The target is a DUF4258 domain-containing protein, possibly just one domain of it, and the binder is a nanobody.

Target sequence: MKIEFTDHAEDKFLILEEHNFLIDKETVIKTINEPDKTVAGRKGRLIAQKAIDEKHLLRVVYEIKNYRIIIVTFYPTRRSRHEDKI

Starting nanobody: QVQLQESGGGLVQPGGSLRLSCAASGRNLSRRYLSWFRQAPGKEREFVATAGPGGGGTFYADSVQGRFTVSRDNAKNTVYLQMNSLKPEDTAVYYCAINRSATGGYMDFYWGQGTQVTVSS

Folding the sequences together gives this model.
Amino acid sequence: MKIEFTDHAEDKFLILEEHNFLIDKETVIKTINEPDKTVAGRKGRLIAQKAIDEKHLLRVVYEIKNYRIIIVTFYPTRRSRHEDKI
Amino acid sequence: QVQLQESGGGLVQPGGSLRLSCAASGRNLSRRYLSWFRQAPGKEREFVATAGPGGGGTFYADSVQGRFTVSRDNAKNTVYLQMNSLKPEDTAVYYCAINRSATGGYMDFYWGQGTQVTVSS
Repeated sequence: MKIEFTDHAEDKFLILEEHNFLIDKETVIKTINEPDKTVAGRKGRLIAQKAIDEKHLLRVVYEIKNYRIIIVTFYPTRRSRHEDKI
Repeated sequence: QVQLQESGGGLVQPGGSLRLSCAASGRNLSRRYLSWFRQAPGKEREFVATAGPGGGGTFYADSVQGRFTVSRDNAKNTVYLQMNSLKPEDTAVYYCAINRSATGGYMDFYWGQGTQVTVSS
């Protein structure tokens, strides 16, 4: 099943690097394949969430269409001690 | 190694219901997507529904939204597909799938053997 990135998702790598977040494609792919948690997003999208270090999670927004996984966007967010449930 | 055994397929009239089950043997699957796909003759295999890990959400293809319900029982390593208001276009081989690995821009799955669902008078 092929994994594709939207143009917006491709742009996120550079944007995050400019803000001192170095996220590579492998980390995004690992987040969707081995998430700590998934939740329903808007309009038939899924959100995969995975801890990436002691202070941050990665959230990846994606869709499944036909026989493809489409990564729409992703972003880091800070972990909270009350939100670290697995 | 993971083995998947689907059951519950059969012949049903339009508007009828069926419940598919898929039992997985082997490992703890609580951190995996437990999914259903289907393939009609002459068509590509298509996504139907998934039950995400971690008590997460369910997700459905547009064509089955509101008619099908996916659920999972982590204690039994089992995923279910309740199919209501069945239509002739739902006729397909239904496959259980569990994500295996993802590298190089592809996600791999373990696949069951499939169960035939036929919706016809």

The site spans the target's first strand, the helix carrying Ile32 and Asn33, and neighbouring strands and loops bearing Thr38, Leu46, Tyr62 and Tyr67. All three nanobody CDRs and part of the framework touch it. Numbering runs sequentially along each chain, without an antibody scheme. Every structure and binding change here is a computational prediction, not an observation.

## Step 1: Gly52

Q: What does asparagine in place of the binder's Gly52 do?

A: Predicted binding is weaker. This CDR2 glycine only grazes target Thr38, and the variant has no reliable pose. A polar amide may be a poor match for the nearby target Leu46.

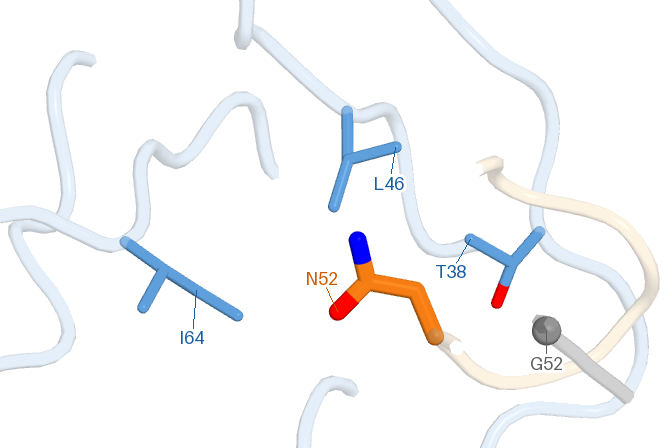
Asparagine in place of Gly52 near target Thr38, Leu46 and Ile64, with the old residue gray, the new orange and the target blue. Here and below, any dashes link polar atoms that lie close in one sampled model; only those that persist from model to model count as bonds in the text.

## Step 2: Gly54 and Gly56

Q: What about tyrosine in place of Gly54 and leucine in place of Gly56, both in CDR2?

A: The pair scores far below the best design so far. The glycines lightly touch target Asp36, Lys37 and Thr38, and the variant's placement is uncertain. Crowding or lost loop flexibility could be responsible, through either change.

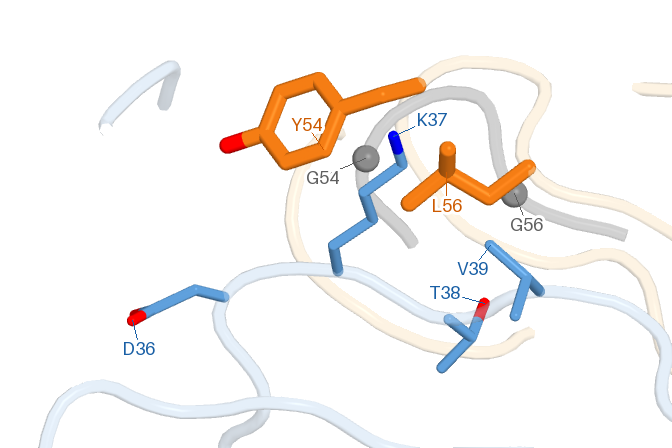
Tyrosine at 54 and leucine at 56, overlaid on the earlier pose near target Asp36, Lys37, Thr38 and Val39.

## Step 3: Gly54

Q: How does the binder fare with lysine in place of Gly54?

A: Predicted affinity is lower, and no dependable pose emerges. Lysine could in principle pair with target Asp36, but target Lys37 is also close. As with tyrosine, the loop may prefer glycine's small size and freedom.

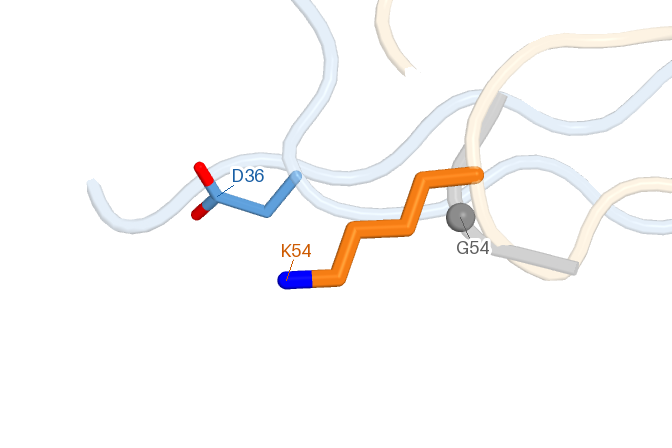
Lysine in place of Gly54 near target Asp36.

## Step 4: Tyr33 and Phe109

Q: What follows from histidine in place of the binder's Tyr33 and tyrosine in place of its Phe109?

A: Predicted binding is far weaker. In CDR1, Tyr33 hydrogen-bonds to target Tyr62 and the Ile32 backbone, and packs against both, plus Pro35 and Thr38. In CDR3, Phe109 rests on target Met1. The variant cannot be placed reliably, and the two effects cannot be separated.

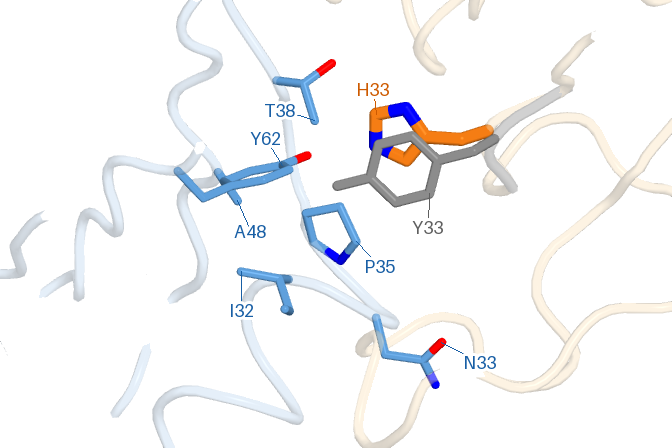
Histidine in place of Tyr33, overlaid on the earlier pose near target Ile32, Pro35, Thr38 and Tyr62.

## Step 5: Gly105

Q: What happens with leucine in place of Gly105 in CDR3?

A: Predicted affinity is much lower. The glycine forms a backbone hydrogen bond with target Ile3, whereas the variant finds no convincing pose. The contacts do not reveal why.

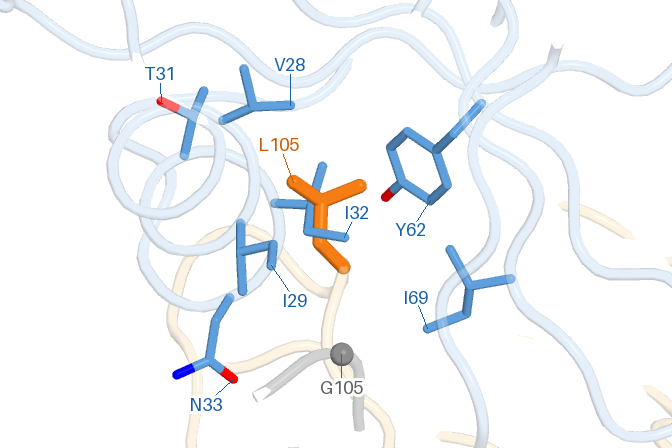
Leucine in place of Gly105, overlaid on the earlier pose near target Ile29, Ile32 and Asn33.

## Step 6: Leu29 and Gly104

Q: How do phenylalanine in place of Leu29 in CDR1 and threonine in place of Gly104 in CDR3 compare?

A: Together they score above the best design so far, and both are kept. Neither position touches the target steadily, before or after. Binder Tyr106 gains a backbone hydrogen bond to target Asn33, while binder Asn99 loses a bond to that residue and Trp111 leaves target Tyr67. The benefit may come through loop shape, and neither change can be credited alone.

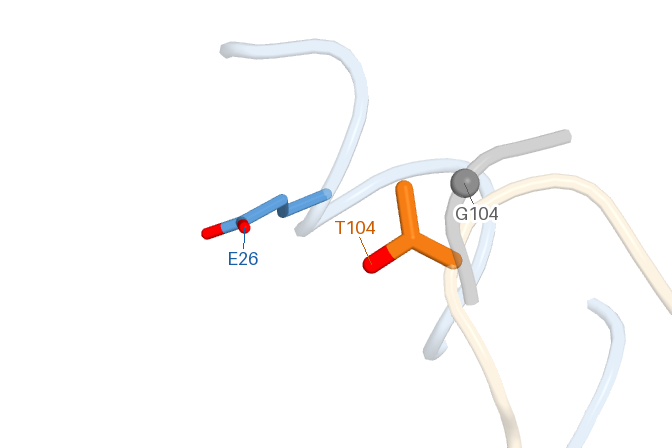
Threonine in place of Gly104 near target Glu26.

## Step 7: Pro53

Q: What is the effect of aspartate in place of Pro53 in CDR2?

A: Predicted binding is much weaker, with no trustworthy pose. The proline lies against target Pro35 and Thr38, and its backbone hydrogen-bonds to Thr38. Aspartate gives up the rigid, nonpolar ring and may be repelled by target Asp36.

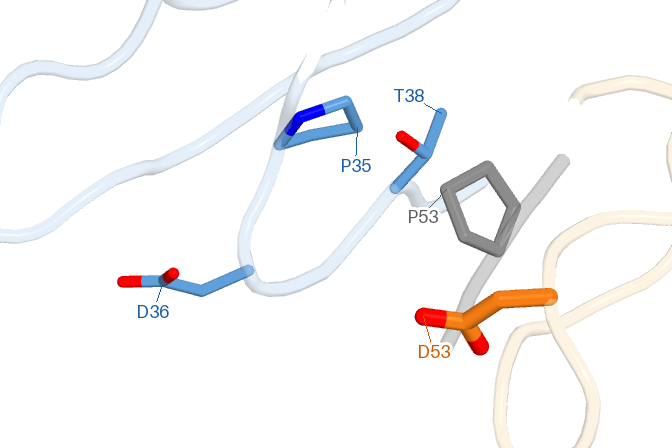
Aspartate in place of Pro53 near target Pro35, Asp36 and Thr38.

## Step 8: Tyr33

Q: What does phenylalanine in place of the binder's Tyr33 do?

A: It scores far below the best design so far. Removing the hydroxyl eliminates the hydrogen bonds to target Ile32 and Tyr62, and the ring retains only its packing on Thr38. Contacts also shift in CDR2 and CDR3. The hydroxyl probably anchors the ring.

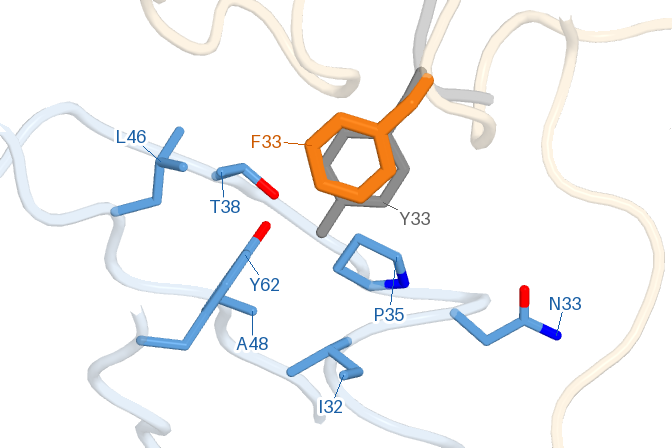
Phenylalanine in place of Tyr33 near target Ile32, Pro35, Thr38 and Tyr62.

## Step 9: Gly52

Q: And leucine in place of the binder's Gly52?

A: Predicted affinity is higher, and the change is carried forward. Where glycine merely brushes target Thr38, leucine packs against Thr38, Val39 and Leu46. Framework Glu44 and Arg45 now meet target Tyr67, and Phe47 gains a backbone bond with target Asn66, though binder Tyr33 and Pro53 give up some contact. Given the asparagine result, this largely nonpolar patch seems to favor a hydrophobic side chain.

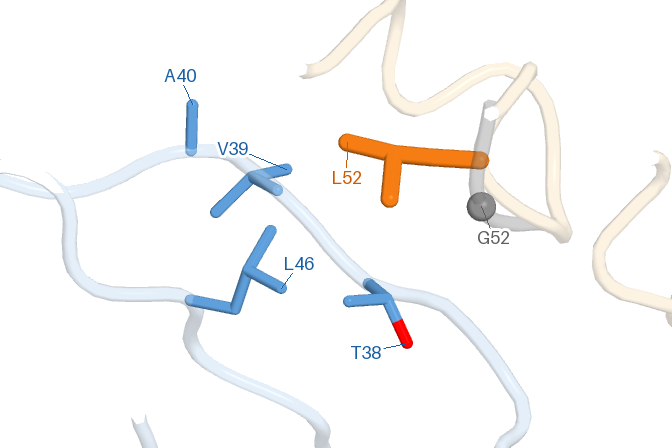
Leucine in place of Gly52 near target Thr38, Val39, Ala40 and Leu46.

## Step 10: Phe109

Q: How does glutamine in place of the binder's Phe109 fare?

A: Predicted binding is weaker. The ring packs on target Met1, which glutamine hardly reaches, and binder Leu52 and Phe59 also lose some packing. A broad nonpolar face likely suits methionine better than an amide does.

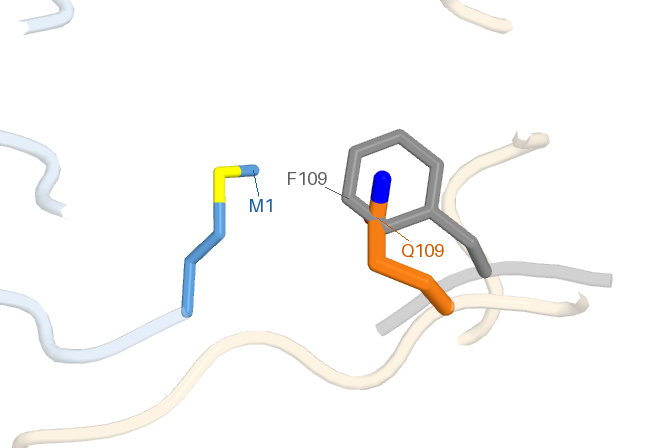
Glutamine in place of Phe109 near target Met1.

## Step 11: Tyr33 and Phe59

Q: What if the binder has phenylalanine in place of Tyr33 and isoleucine in place of Phe59?

A: Predicted affinity is far lower. Position 33 loses its hydrogen bonds and packs only on target Ile32. In CDR2, Phe59 covers target Gly44, Leu46 and Ile64, while isoleucine keeps just Ile64. The pose shifts and several framework contacts disappear. Phenylalanine at 33 is already costly alone, so isoleucine's share is unclear.

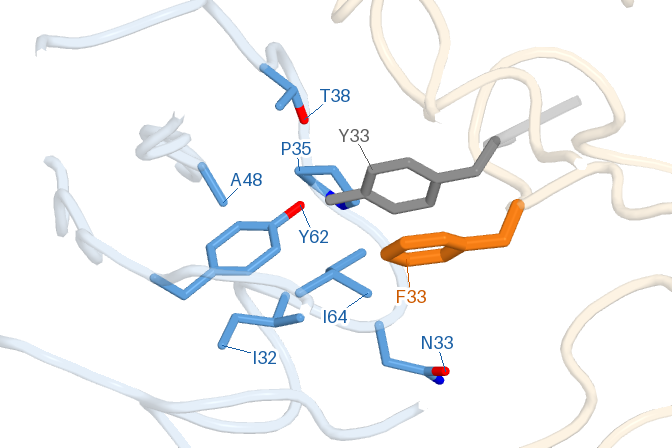
Phenylalanine in place of Tyr33 near target Ile32, Thr38, Tyr62 and Ile64.

## Step 12: Tyr33

Q: What does histidine in place of the binder's Tyr33 do by itself?

A: The variant scores below the best design so far. Histidine still packs on target Thr38, but loses Pro35 and the hydrogen bonds to Ile32, Thr38 and Tyr62. Although it can hydrogen-bond, it is probably too short to reach those partners.

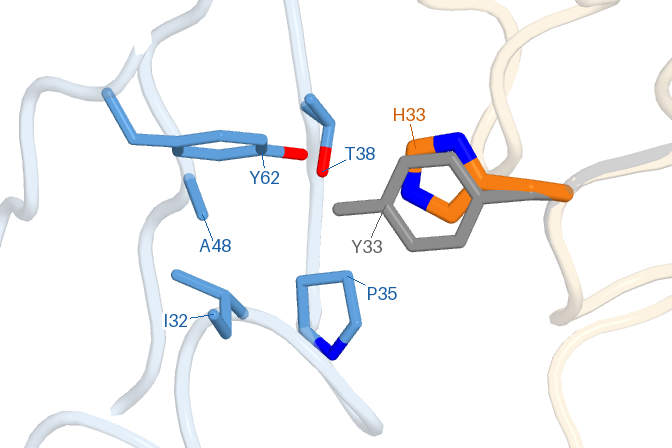
Histidine in place of Tyr33 near target Ile32, Pro35, Thr38 and Tyr62.

## Step 13: Tyr33

Q: And glutamate in place of the binder's Tyr33?

A: Predicted binding is far weaker, and the pose is uncertain. Glutamate has no ring to lay on target Pro35 and Thr38, and cannot ordinarily donate a hydrogen bond to the Ile32 backbone. This spot appears to need both ring and hydroxyl.

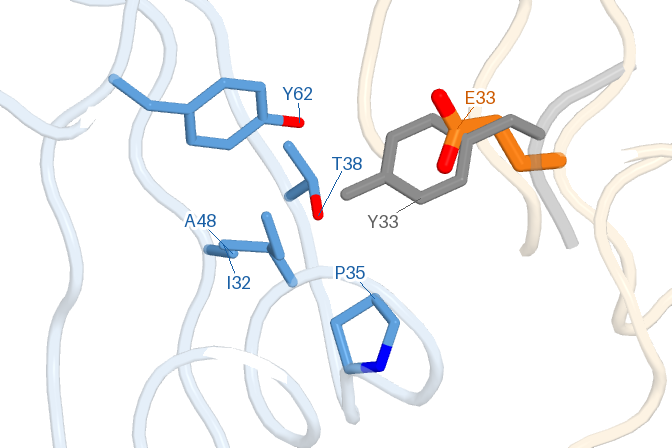
Glutamate in place of Tyr33, overlaid on the earlier pose near target Ile32, Pro35, Thr38 and Tyr62.

## Step 14: Gly105

Q: What comes of glutamate in place of the binder's Gly105?

A: Predicted affinity is higher, and glutamate stays. The backbone bond with target Ile3 persists, with no new steady contact from the side chain. Binder Glu46, Asn99 and Thr104 gain contacts with target Asn66, Asn33 and Lys25 respectively, while binder Phe59 and Tyr106 lose some. Positive charge nearby on the target may favor glutamate over leucine, but the contacts do not establish this, and leucine was tried in an earlier design.

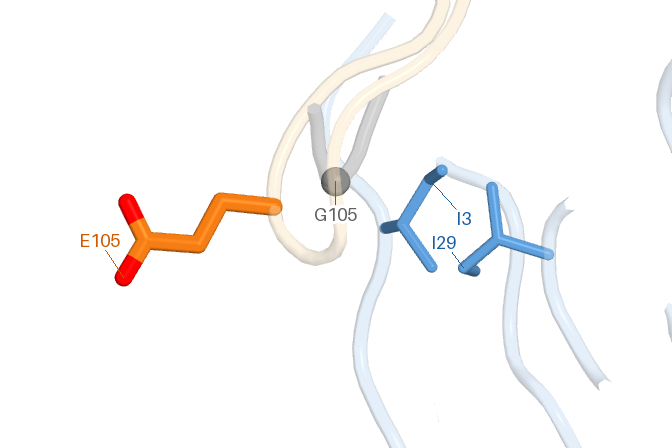
Glutamate in place of Gly105 near target Ile3 and Ile29.

## Step 15: Thr104

Q: What happens with glycine back in place of the binder's Thr104?

A: Predicted binding is about the same, and threonine remains. By now it packs on target Lys25 and Glu26, whereas glycine only skims Ile29. In the variant, binder Glu105 forms a salt bridge with target Lys25 and packs on Ile29, perhaps making up the loss.

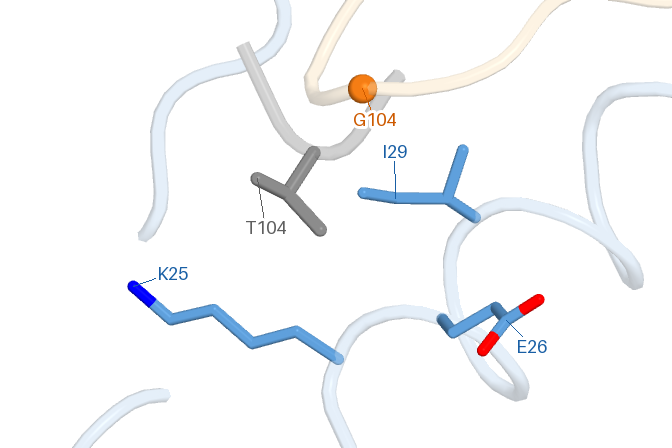
Glycine in place of Thr104 near target Lys25, Glu26 and Ile29.

## Step 16: Gly55 and Ser101

Q: What about proline in place of Gly55 in CDR2 and glycine in place of Ser101 in CDR3?

A: The pair scores about level with the best design so far and is not kept. Position 55 loses a faint contact with target Lys37, and position 101 still just touches target Asn33. Binder Pro53 loses some contact with target Pro35 and Thr38, at no evident net cost.

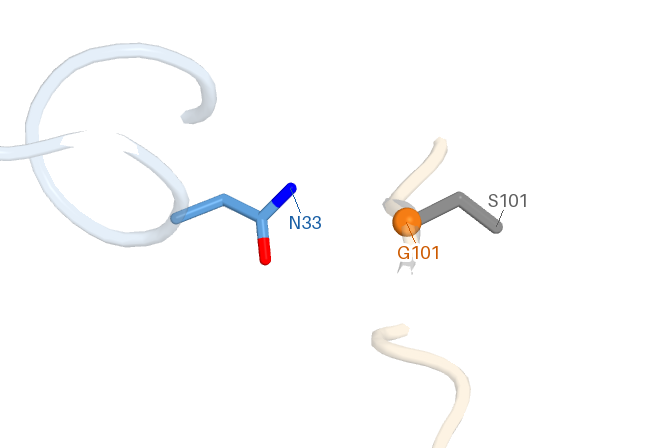
Glycine in place of Ser101 near target Asn33.

## What the target wants

The best design overall comes from step 14 and carries Phe29, Leu52, Thr104 and Glu105. Its predicted binding is far stronger than the starting nanobody's, and its interface is modelled with confidence.

Final nanobody: QVQLQESGGGLVQPGGSLRLSCAASGRNFSRRYLSWFRQAPGKEREFVATALPGGGGTFYADSVQGRFTVSRDNAKNTVYLQMNSLKPEDTAVYYCAINRSATTEYMDFYWGQGTQVTVSS

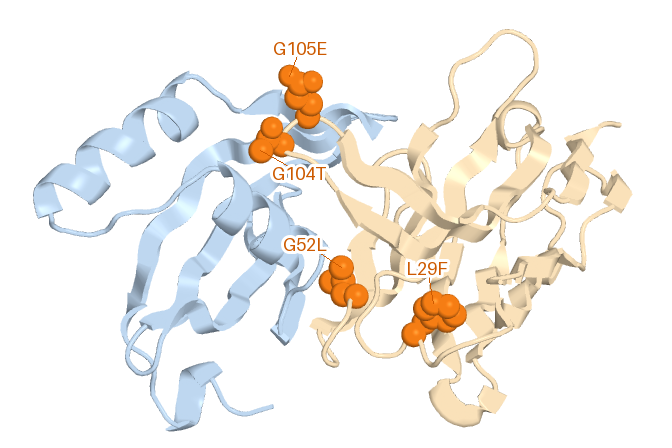
The final complex, with the target pale blue, the binder pale orange and the changed side chains as orange spheres.

The predictions favor tyrosine at binder position 33, with its ring on target Pro35 and Thr38 and its hydroxyl bonding to Ile32, Thr38 and Tyr62. In CDR2 they favor hydrophobic leucine at 52, proline at 53 and glycine at 54. In CDR3 they favor phenylalanine at 109 against target Met1 and glutamate at 105, while 104 accepts threonine or glycine.

Backbone bonds from binder residues 105 and 107 hold the target's first strand. Binder Met107 also packs on target Ile3, Ile32 and Ile69, and the framework covers target Asn66 and Tyr67, though Met107 and the framework are never varied here.

The predictions argue against phenylalanine, histidine or glutamate at binder position 33, asparagine at 52, aspartate at 53, lysine at 54, added bulk at 54 and 56 together, leucine at 105 and glutamine at 109.